Fitting a helical minibinder to a winged helix domain

A tryptophan stands on one helix of this target, offering its broad ring beside a patch of small and hydrophobic side chains edged with charges. The target is a winged helix-turn-helix domain-containing protein from Planctomycetota, possibly just one domain of it, and the binder is a 68-residue minibinder. Every structure and outcome here is a prediction, with no measurement behind it.

Target sequence: MAAGTETTETTTTLLQQIGEAAGNVWQVLQDEGPTSLSKLVKQVDFPRDVVVAAMGWLAREDKLQVDETSRGRLISLREEQF

Starting binder: DEEEDDDDDDDTNILRKAEKDFKKRIKDAKKQIKKALAGNGKLMKKKLKEVDELGDKFAKGFKKLMDS

That tryptophan is the target's Trp57. At the start, the binder's first helix runs past target Leu37, Arg48, Asp49 and Leu14, while its second lies against Thr11, Leu15 and the stretch from Val52 to Arg60. Each candidate is made from the incumbent, the best design so far, and compared with it. Edits always refer to binder residues.

The first candidate, Lys57→Met in the second helix, gives a predicted gain. The lysine only grazes target Trp57 and Arg60, whereas methionine settles against the tryptophan. A flexible, uncharged side chain probably suits that ring, and it also removes a positive charge near the arginine. Met57 is carried forward in the new incumbent.

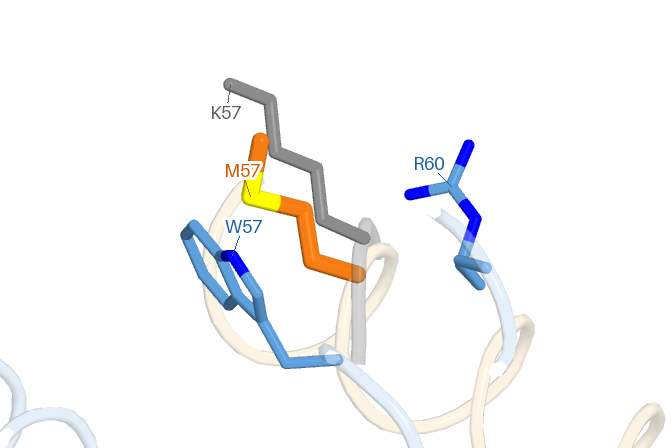
Lys57→Met beside target Trp57 and Arg60, with the old side chain in gray, the new one in orange and target residues in blue. Each close-up shows one of several predicted models, with close polar atoms joined by dashes; some don't hold up in repeat predictions, and the text doesn't count them.

Leu37→Ile, in the first helix, brings a large predicted loss. The binder's leucine brushes target Gly4 and Thr7, and isoleucine brushes only Thr7. Such faint contacts do not explain the result. Isoleucine branches close to the backbone and may suit the binder's own helix less well.

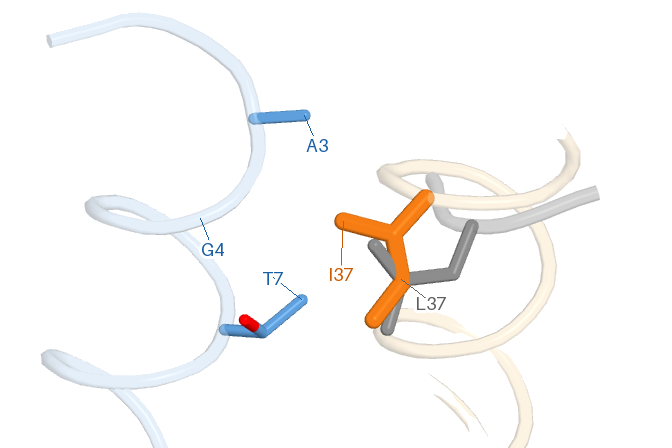
Leu37→Ile near target Ala3, Gly4 and Thr7.

Leu15→Ile/Ala29→Ile/Leu54→Phe/Phe58→Ile produces a large predicted gain. In the first helix, Ile15 keeps the leucine's contacts with target Leu37 and Val52, and Ile29 rests on Glu9 and Thr10, where alanine hardly reached Thr10. In the second, Phe54 adds target Thr11 to the existing contacts with Leu14 and Leu15, while position 58 trades Val52 and Ala53 for Ile18 and Trp57. The binder's Arg25 also gains a salt bridge to target Glu9.

The redistributed hydrophobic bulk seems to fit this surface better, though no single edit can take the credit. All four pass into the new incumbent.

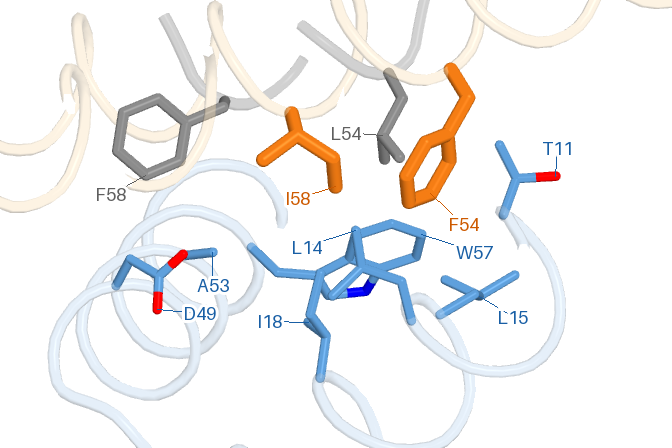
Leu54→Phe and Phe58→Ile among target Thr11, Leu14, Leu15, Ile18 and Trp57.

With Lys17→Asp/Arg25→Trp/Ile58→Leu/Phe62→Tyr, the predicted loss is large. Lys17 lay against target Arg48, but the aspartate merely skims Asp49. Trp25 keeps contact with target Leu14 and forfeits the arginine's salt bridges to Glu9 and Asp49. Leu58 swaps target Ile18 for Ala53 while staying on Trp57, and Tyr62 retains Val52 and Ala53. Poorer charge matching along the first helix is a plausible cause, but the edits cannot be separated here.

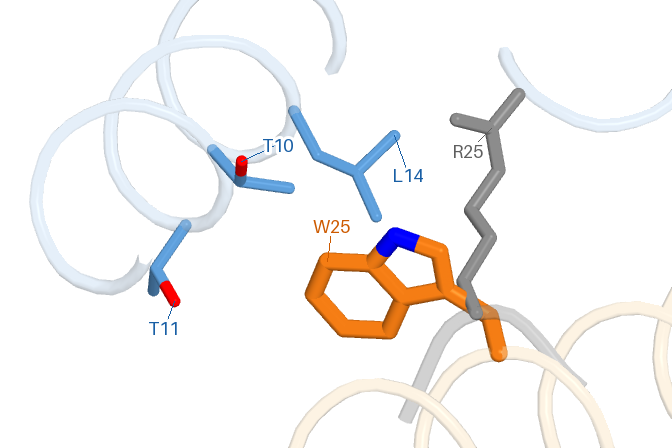
Arg25→Trp near target Thr10, Thr11 and Leu14, with the old binder laid onto the new pose.

Ile14→Gly/Arg25→Ser/Ile58→Trp/Phe62→Tyr leads to a large predicted loss, and the binder cannot be placed with confidence. Glycine removes the side chain that covered target Leu37 and Ser38, and serine removes the charge that paired with Glu9 and Asp49. The other edits enlarge side chains that met Ile18 and Trp57, and Val52 and Ala53. Any of these could contribute.

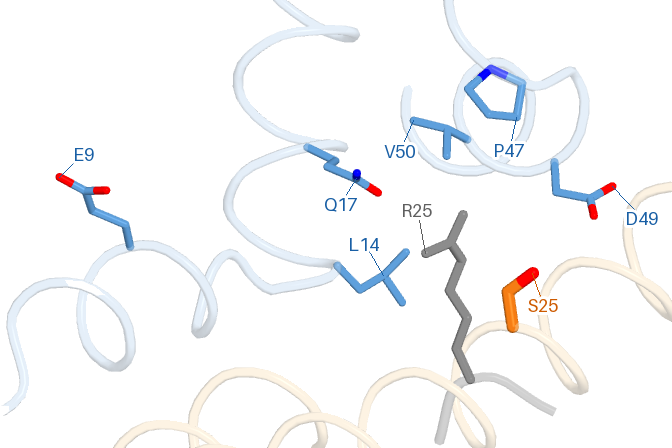
Arg25→Ser near target Glu9, Leu14 and Asp49.

For Ile15→Asp, the prediction is a large loss. Isoleucine sits on target Leu37 and Val52, while aspartate holds only Leu37 and the binder shifts position. A carboxylate is costly to take out of water, and these hydrocarbon neighbours probably offer it nothing in return.

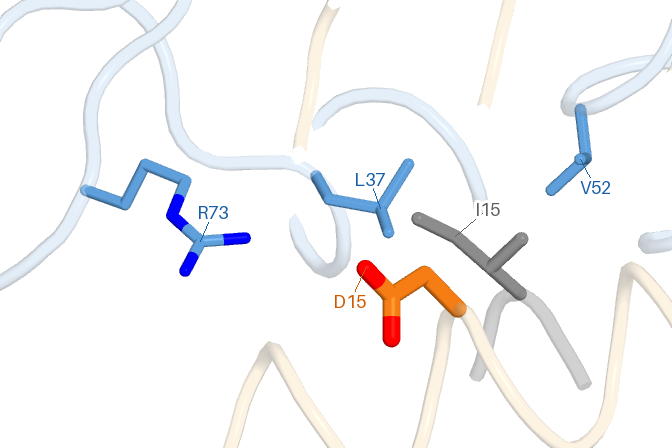
Ile15→Asp beside target Leu37, Val52 and Arg73.

Phe22→Tyr, which adds a hydroxyl to a ring in the first helix, causes a large predicted loss. Either ring lies against target Leu14, but the tyrosine no longer shows the backbone hydrogen bond to Asp49. Next door, the binder's Arg25 loses its salt bridge to Glu9 and its close packing against Asp49. The site may have little tolerance for added size or polarity.

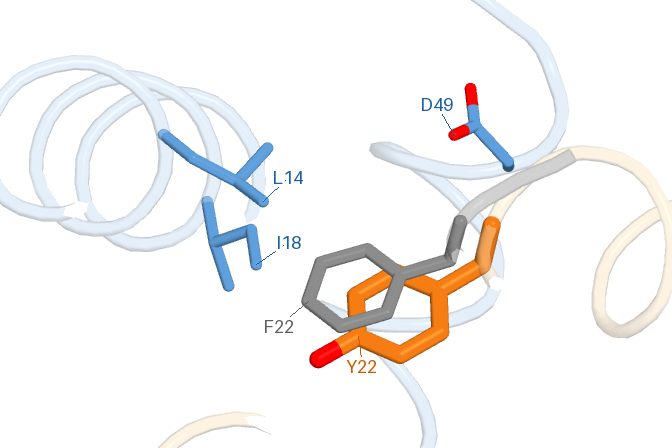
Phe22→Tyr among target Leu14, Ile18 and Asp49.

At the same position, Phe22→Arg results in a large predicted loss. No reliable pose emerges, so there are no new contacts to set against the ring's hold on target Leu14. Although Asp49 is close enough to make a positive charge look attractive, this result and the tyrosine together suggest that the position needs a nonpolar side chain.

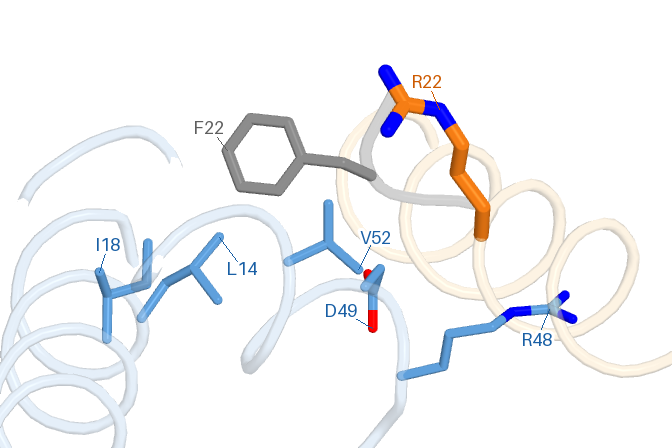
Phe22→Arg near target Leu14, Ile18, Arg48 and Asp49, with the variant laid onto the earlier design's pose.

Arg25→Tyr comes out as a large predicted loss. Like the earlier tryptophan, tyrosine touches target Leu14 but cannot form salt bridges with Glu9 and Asp49. The binder's Asp21 also loses its pairing with target Arg48. With the edit made alone, it looks likely that covering the leucine is no substitute for answering the acidic residues around it.

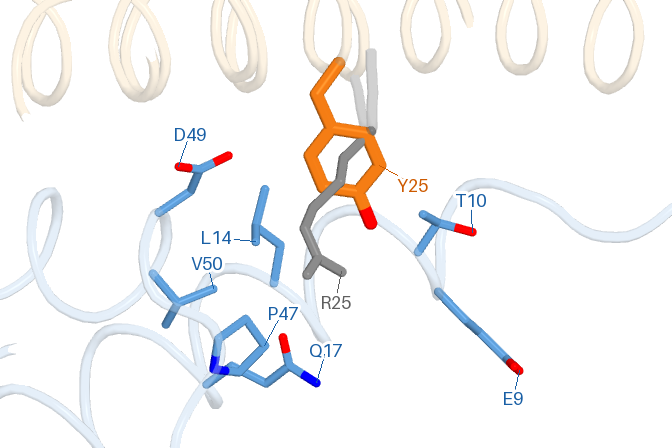
Arg25→Tyr among target Glu9, Leu14 and Asp49.

Late in the second helix, Leu65→Ile yields a large predicted loss. Leucine spans target Val52, Met55 and Gly56. Isoleucine keeps Met55 and Gly56 and gains a backbone hydrogen bond to Arg73, but lets go of Val52. The isomers have the same volume, so shape is the likely issue, with leucine's more distant branch better suited to this patch.

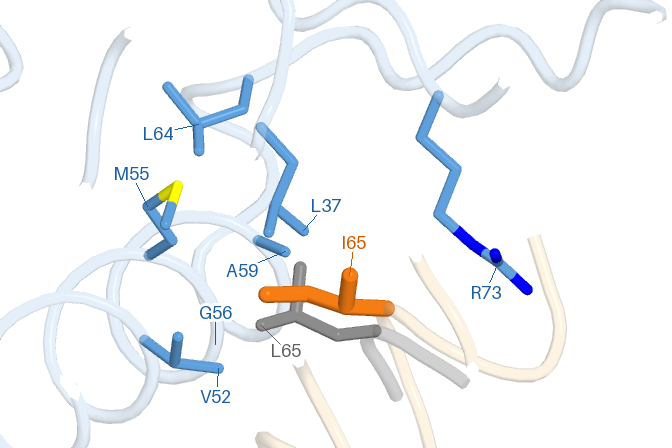
Leu65→Ile beside target Val52, Met55, Gly56 and Arg73.

Ile14→Met registers a predicted loss. Methionine preserves the isoleucine's contacts with target Leu37 and Ser38 and extends to Val41 and Arg48, so the contacts alone do not account for the outcome. Holding a long, flexible chain still may cost more than its extra reach returns.

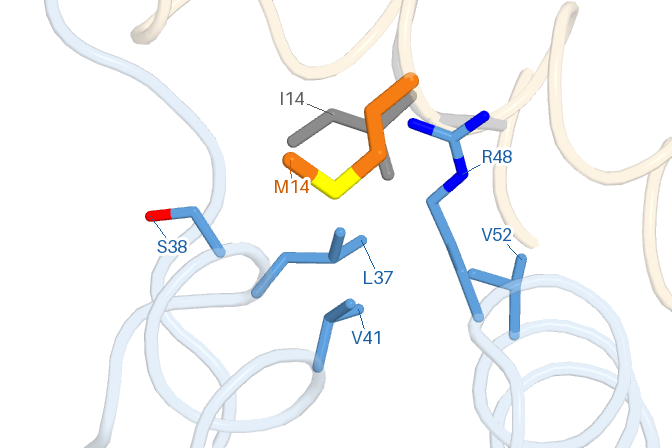
Ile14→Met among target Leu37, Ser38, Val41 and Arg48.

A large predicted loss follows Val51→Gln in the second helix. Valine nestles against target Thr11, and glutamine replaces that contact with a hydrogen bond to the same residue. An amide already makes good hydrogen bonds with water, so the new bond may be poor compensation for a snug nonpolar fit.

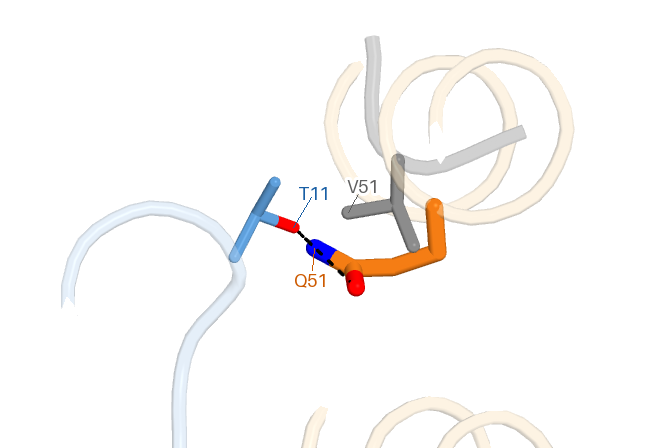
Val51→Gln next to target Thr11.

Arg25→Ser, now on its own, is a large predicted loss. Serine scarcely reaches target Asp49, and the arginine's salt bridges and its contact with Leu14 disappear. The binder's Ile29 and Val51 also come away from Glu9 and Thr11, respectively. Since small and aromatic replacements alike fare badly, arginine's combination of length and positive charge appears to be what matters.

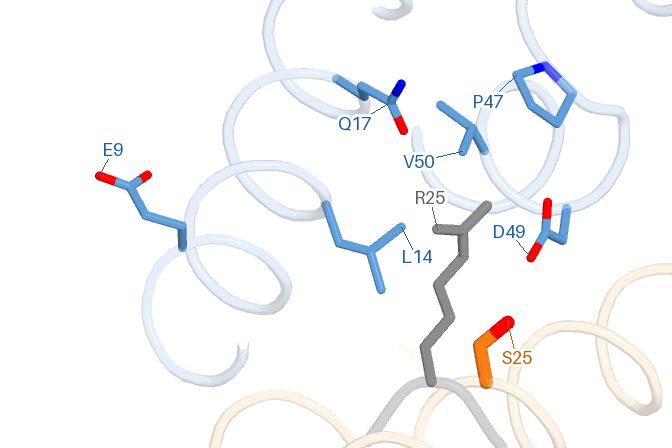
Arg25→Ser in the region of target Glu9, Leu14 and Asp49.

Phe54→Gln shows a predicted loss. The ring covers target Thr11, Leu14 and Leu15. Glutamine stays against Thr11 and Leu15 and hydrogen-bonds to the threonine, but gives up Leu14. As at binder position 51, a polar bond to Thr11 seems to be worth less than the hydrophobic cover it replaces.

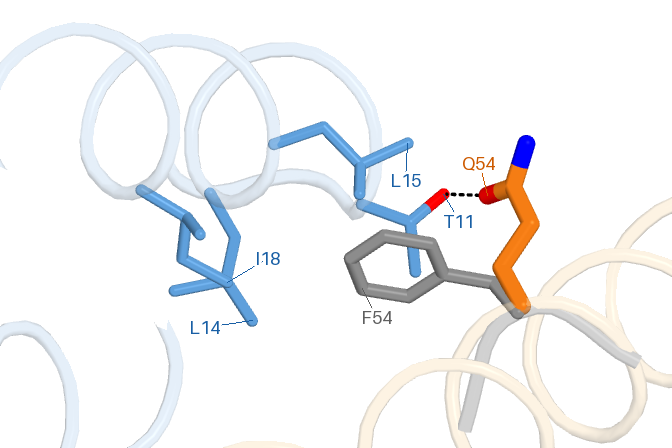
Phe54→Gln beside target Thr11, Leu14, Leu15 and Ile18.

Combining Phe22→Val/Val51→Ser/Phe54→Asn/Leu65→Tyr gives a large predicted loss and leaves the binder's placement uncertain. The first three edits shrink the side chains that covered target Thr11, Leu14 and Leu15, and two of them add polarity. The fourth puts a bulky ring where leucine met Val52, Met55 and Gly56. Thinning the hydrophobic centre could be responsible, though the blame cannot be divided.

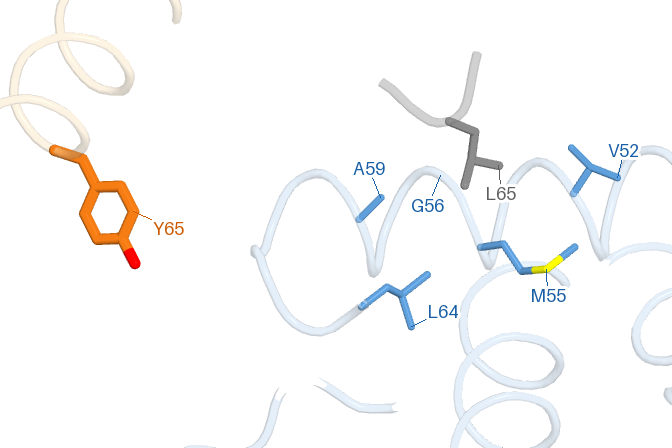
Leu65→Tyr near target Val52, Met55 and Gly56, with the variant laid onto the earlier design's pose.

In the first helix, Asp21→Val incurs a predicted loss. Valine still touches target Asp49, but the aspartate's salt bridge to Arg48 is gone, and the binder's Lys17 parts from that arginine too. The negative charge probably earns its place by pairing with Arg48, despite having an acidic neighbour on the target.

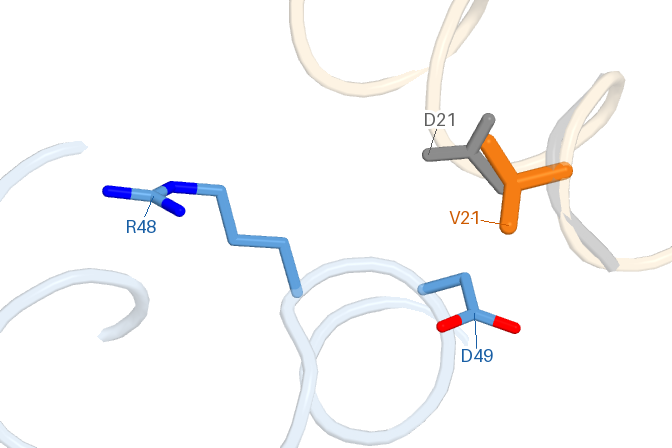
Asp21→Val beside target Arg48 and Asp49.

Met57→Leu leaves the prediction essentially unchanged. Leucine leans on target Trp57 just as methionine does. Taken with the earlier gain over lysine, this suggests that the ring favors a hydrophobic partner without being particular about which of these two it gets. The incumbent keeps Met57.

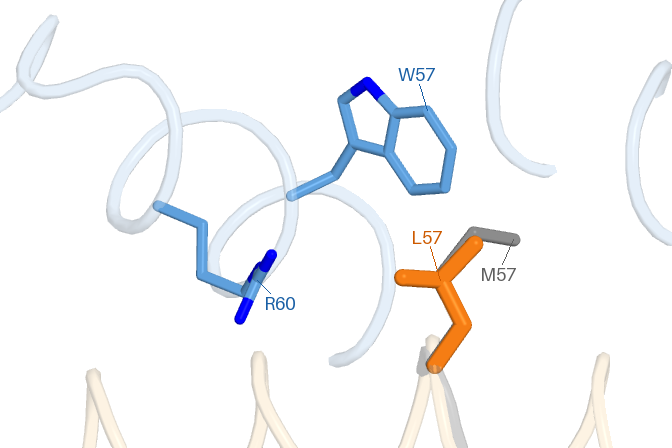
Met57→Leu beside target Trp57 and Arg60.

Asp21→Tyr/Phe62→Arg/Leu65→Tyr/Ser68→Pro makes for a large predicted loss, with no trustworthy arrangement of the complex. Tyr21 removes the charge that paired with target Arg48, and Arg62 introduces one where phenylalanine covered Val52 and Ala53. Tyr65 enlarges the side chain over Met55 and Gly56, while proline stiffens the tail that touched Val66. Which changes do the damage is unresolved.

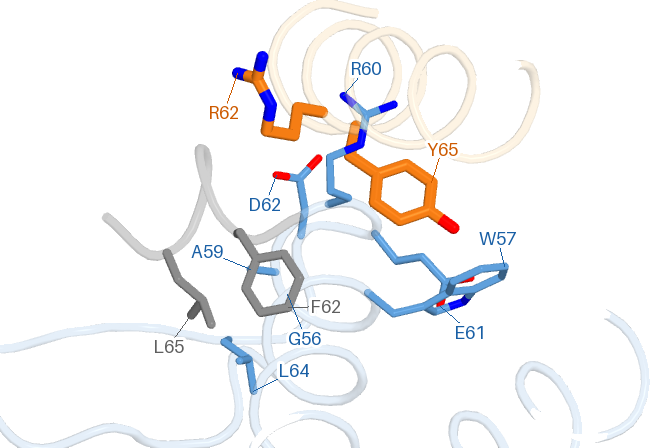
Phe62→Arg and Leu65→Tyr near target Gly56, Trp57, Ala59 and Arg60, with the variant laid onto the earlier design's pose.

Lys64→Arg, in the second helix, is neutral in the prediction. Both side chains lie along target Ala59 and Arg60 and form a salt bridge with Asp62, so either positive residue seems to serve. Arginine adds a hydrogen bond to the backbone of Ala59, while binder Phe22 loses its backbone bond to Asp49, a reminder that individual hydrogen bonds can come and go without moving the outcome. Lys64 stays.

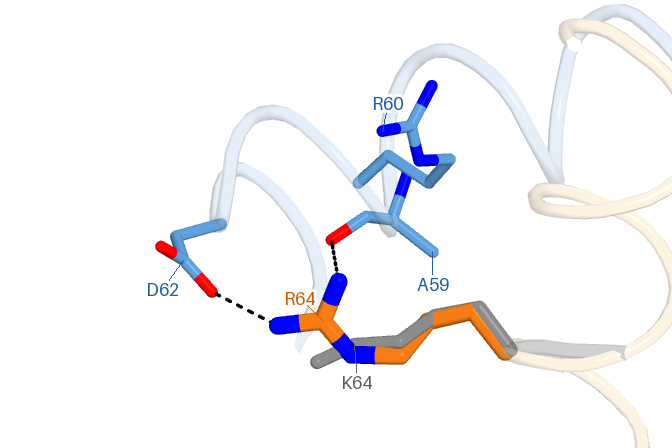
Lys64→Arg beside target Ala59, Arg60 and Asp62.

The best design overall is therefore the incumbent carrying Leu15→Ile/Ala29→Ile/Leu54→Phe/Lys57→Met/Phe58→Ile. It represents a large predicted gain over the start, and its interface is modelled with confidence.

Final binder: DEEEDDDDDDDTNIIRKAEKDFKKRIKDIKKQIKKALAGNGKLMKKKLKEVDEFGDMIAKGFKKLMDS

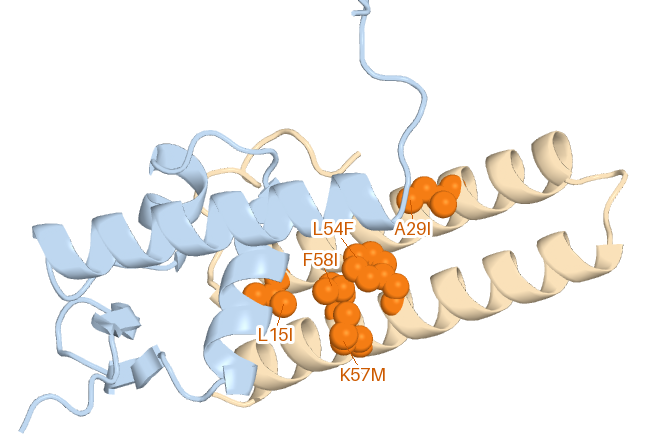
The whole final complex, with the target in pale blue, the binder in pale orange and the side chains that differ from the start as orange spheres.

For this target, the predictions favor a closely fitted hydrophobic face with complementary charges along its edge. The binder's Phe22, Val51 and Phe54 cover the target's Thr11, Leu14 and Leu15. Isoleucines at binder positions 14 and 15 meet target Leu37, and binder Leu65 spans Val52, Met55 and Gly56. Target Trp57 takes methionine or leucine from binder position 57. The binder's Ile29, Ile58 and Phe62 complete the surface, although none was varied alone.

Among the charges, the predictions most clearly favor binder Arg25 between target Glu9 and Asp49, followed by binder Asp21 opposite target Arg48. Lysine and arginine do about equally well at binder position 64, facing target Asp62.

They disfavor removing the charges at binder positions 21 and 25, putting charge or polarity at 15 and 22, and trading nonpolar contact for a hydrogen bond at 51 or 54. Even conservative swaps deserve caution, since isoleucine for leucine at binder position 37 or 65 brings a large predicted loss.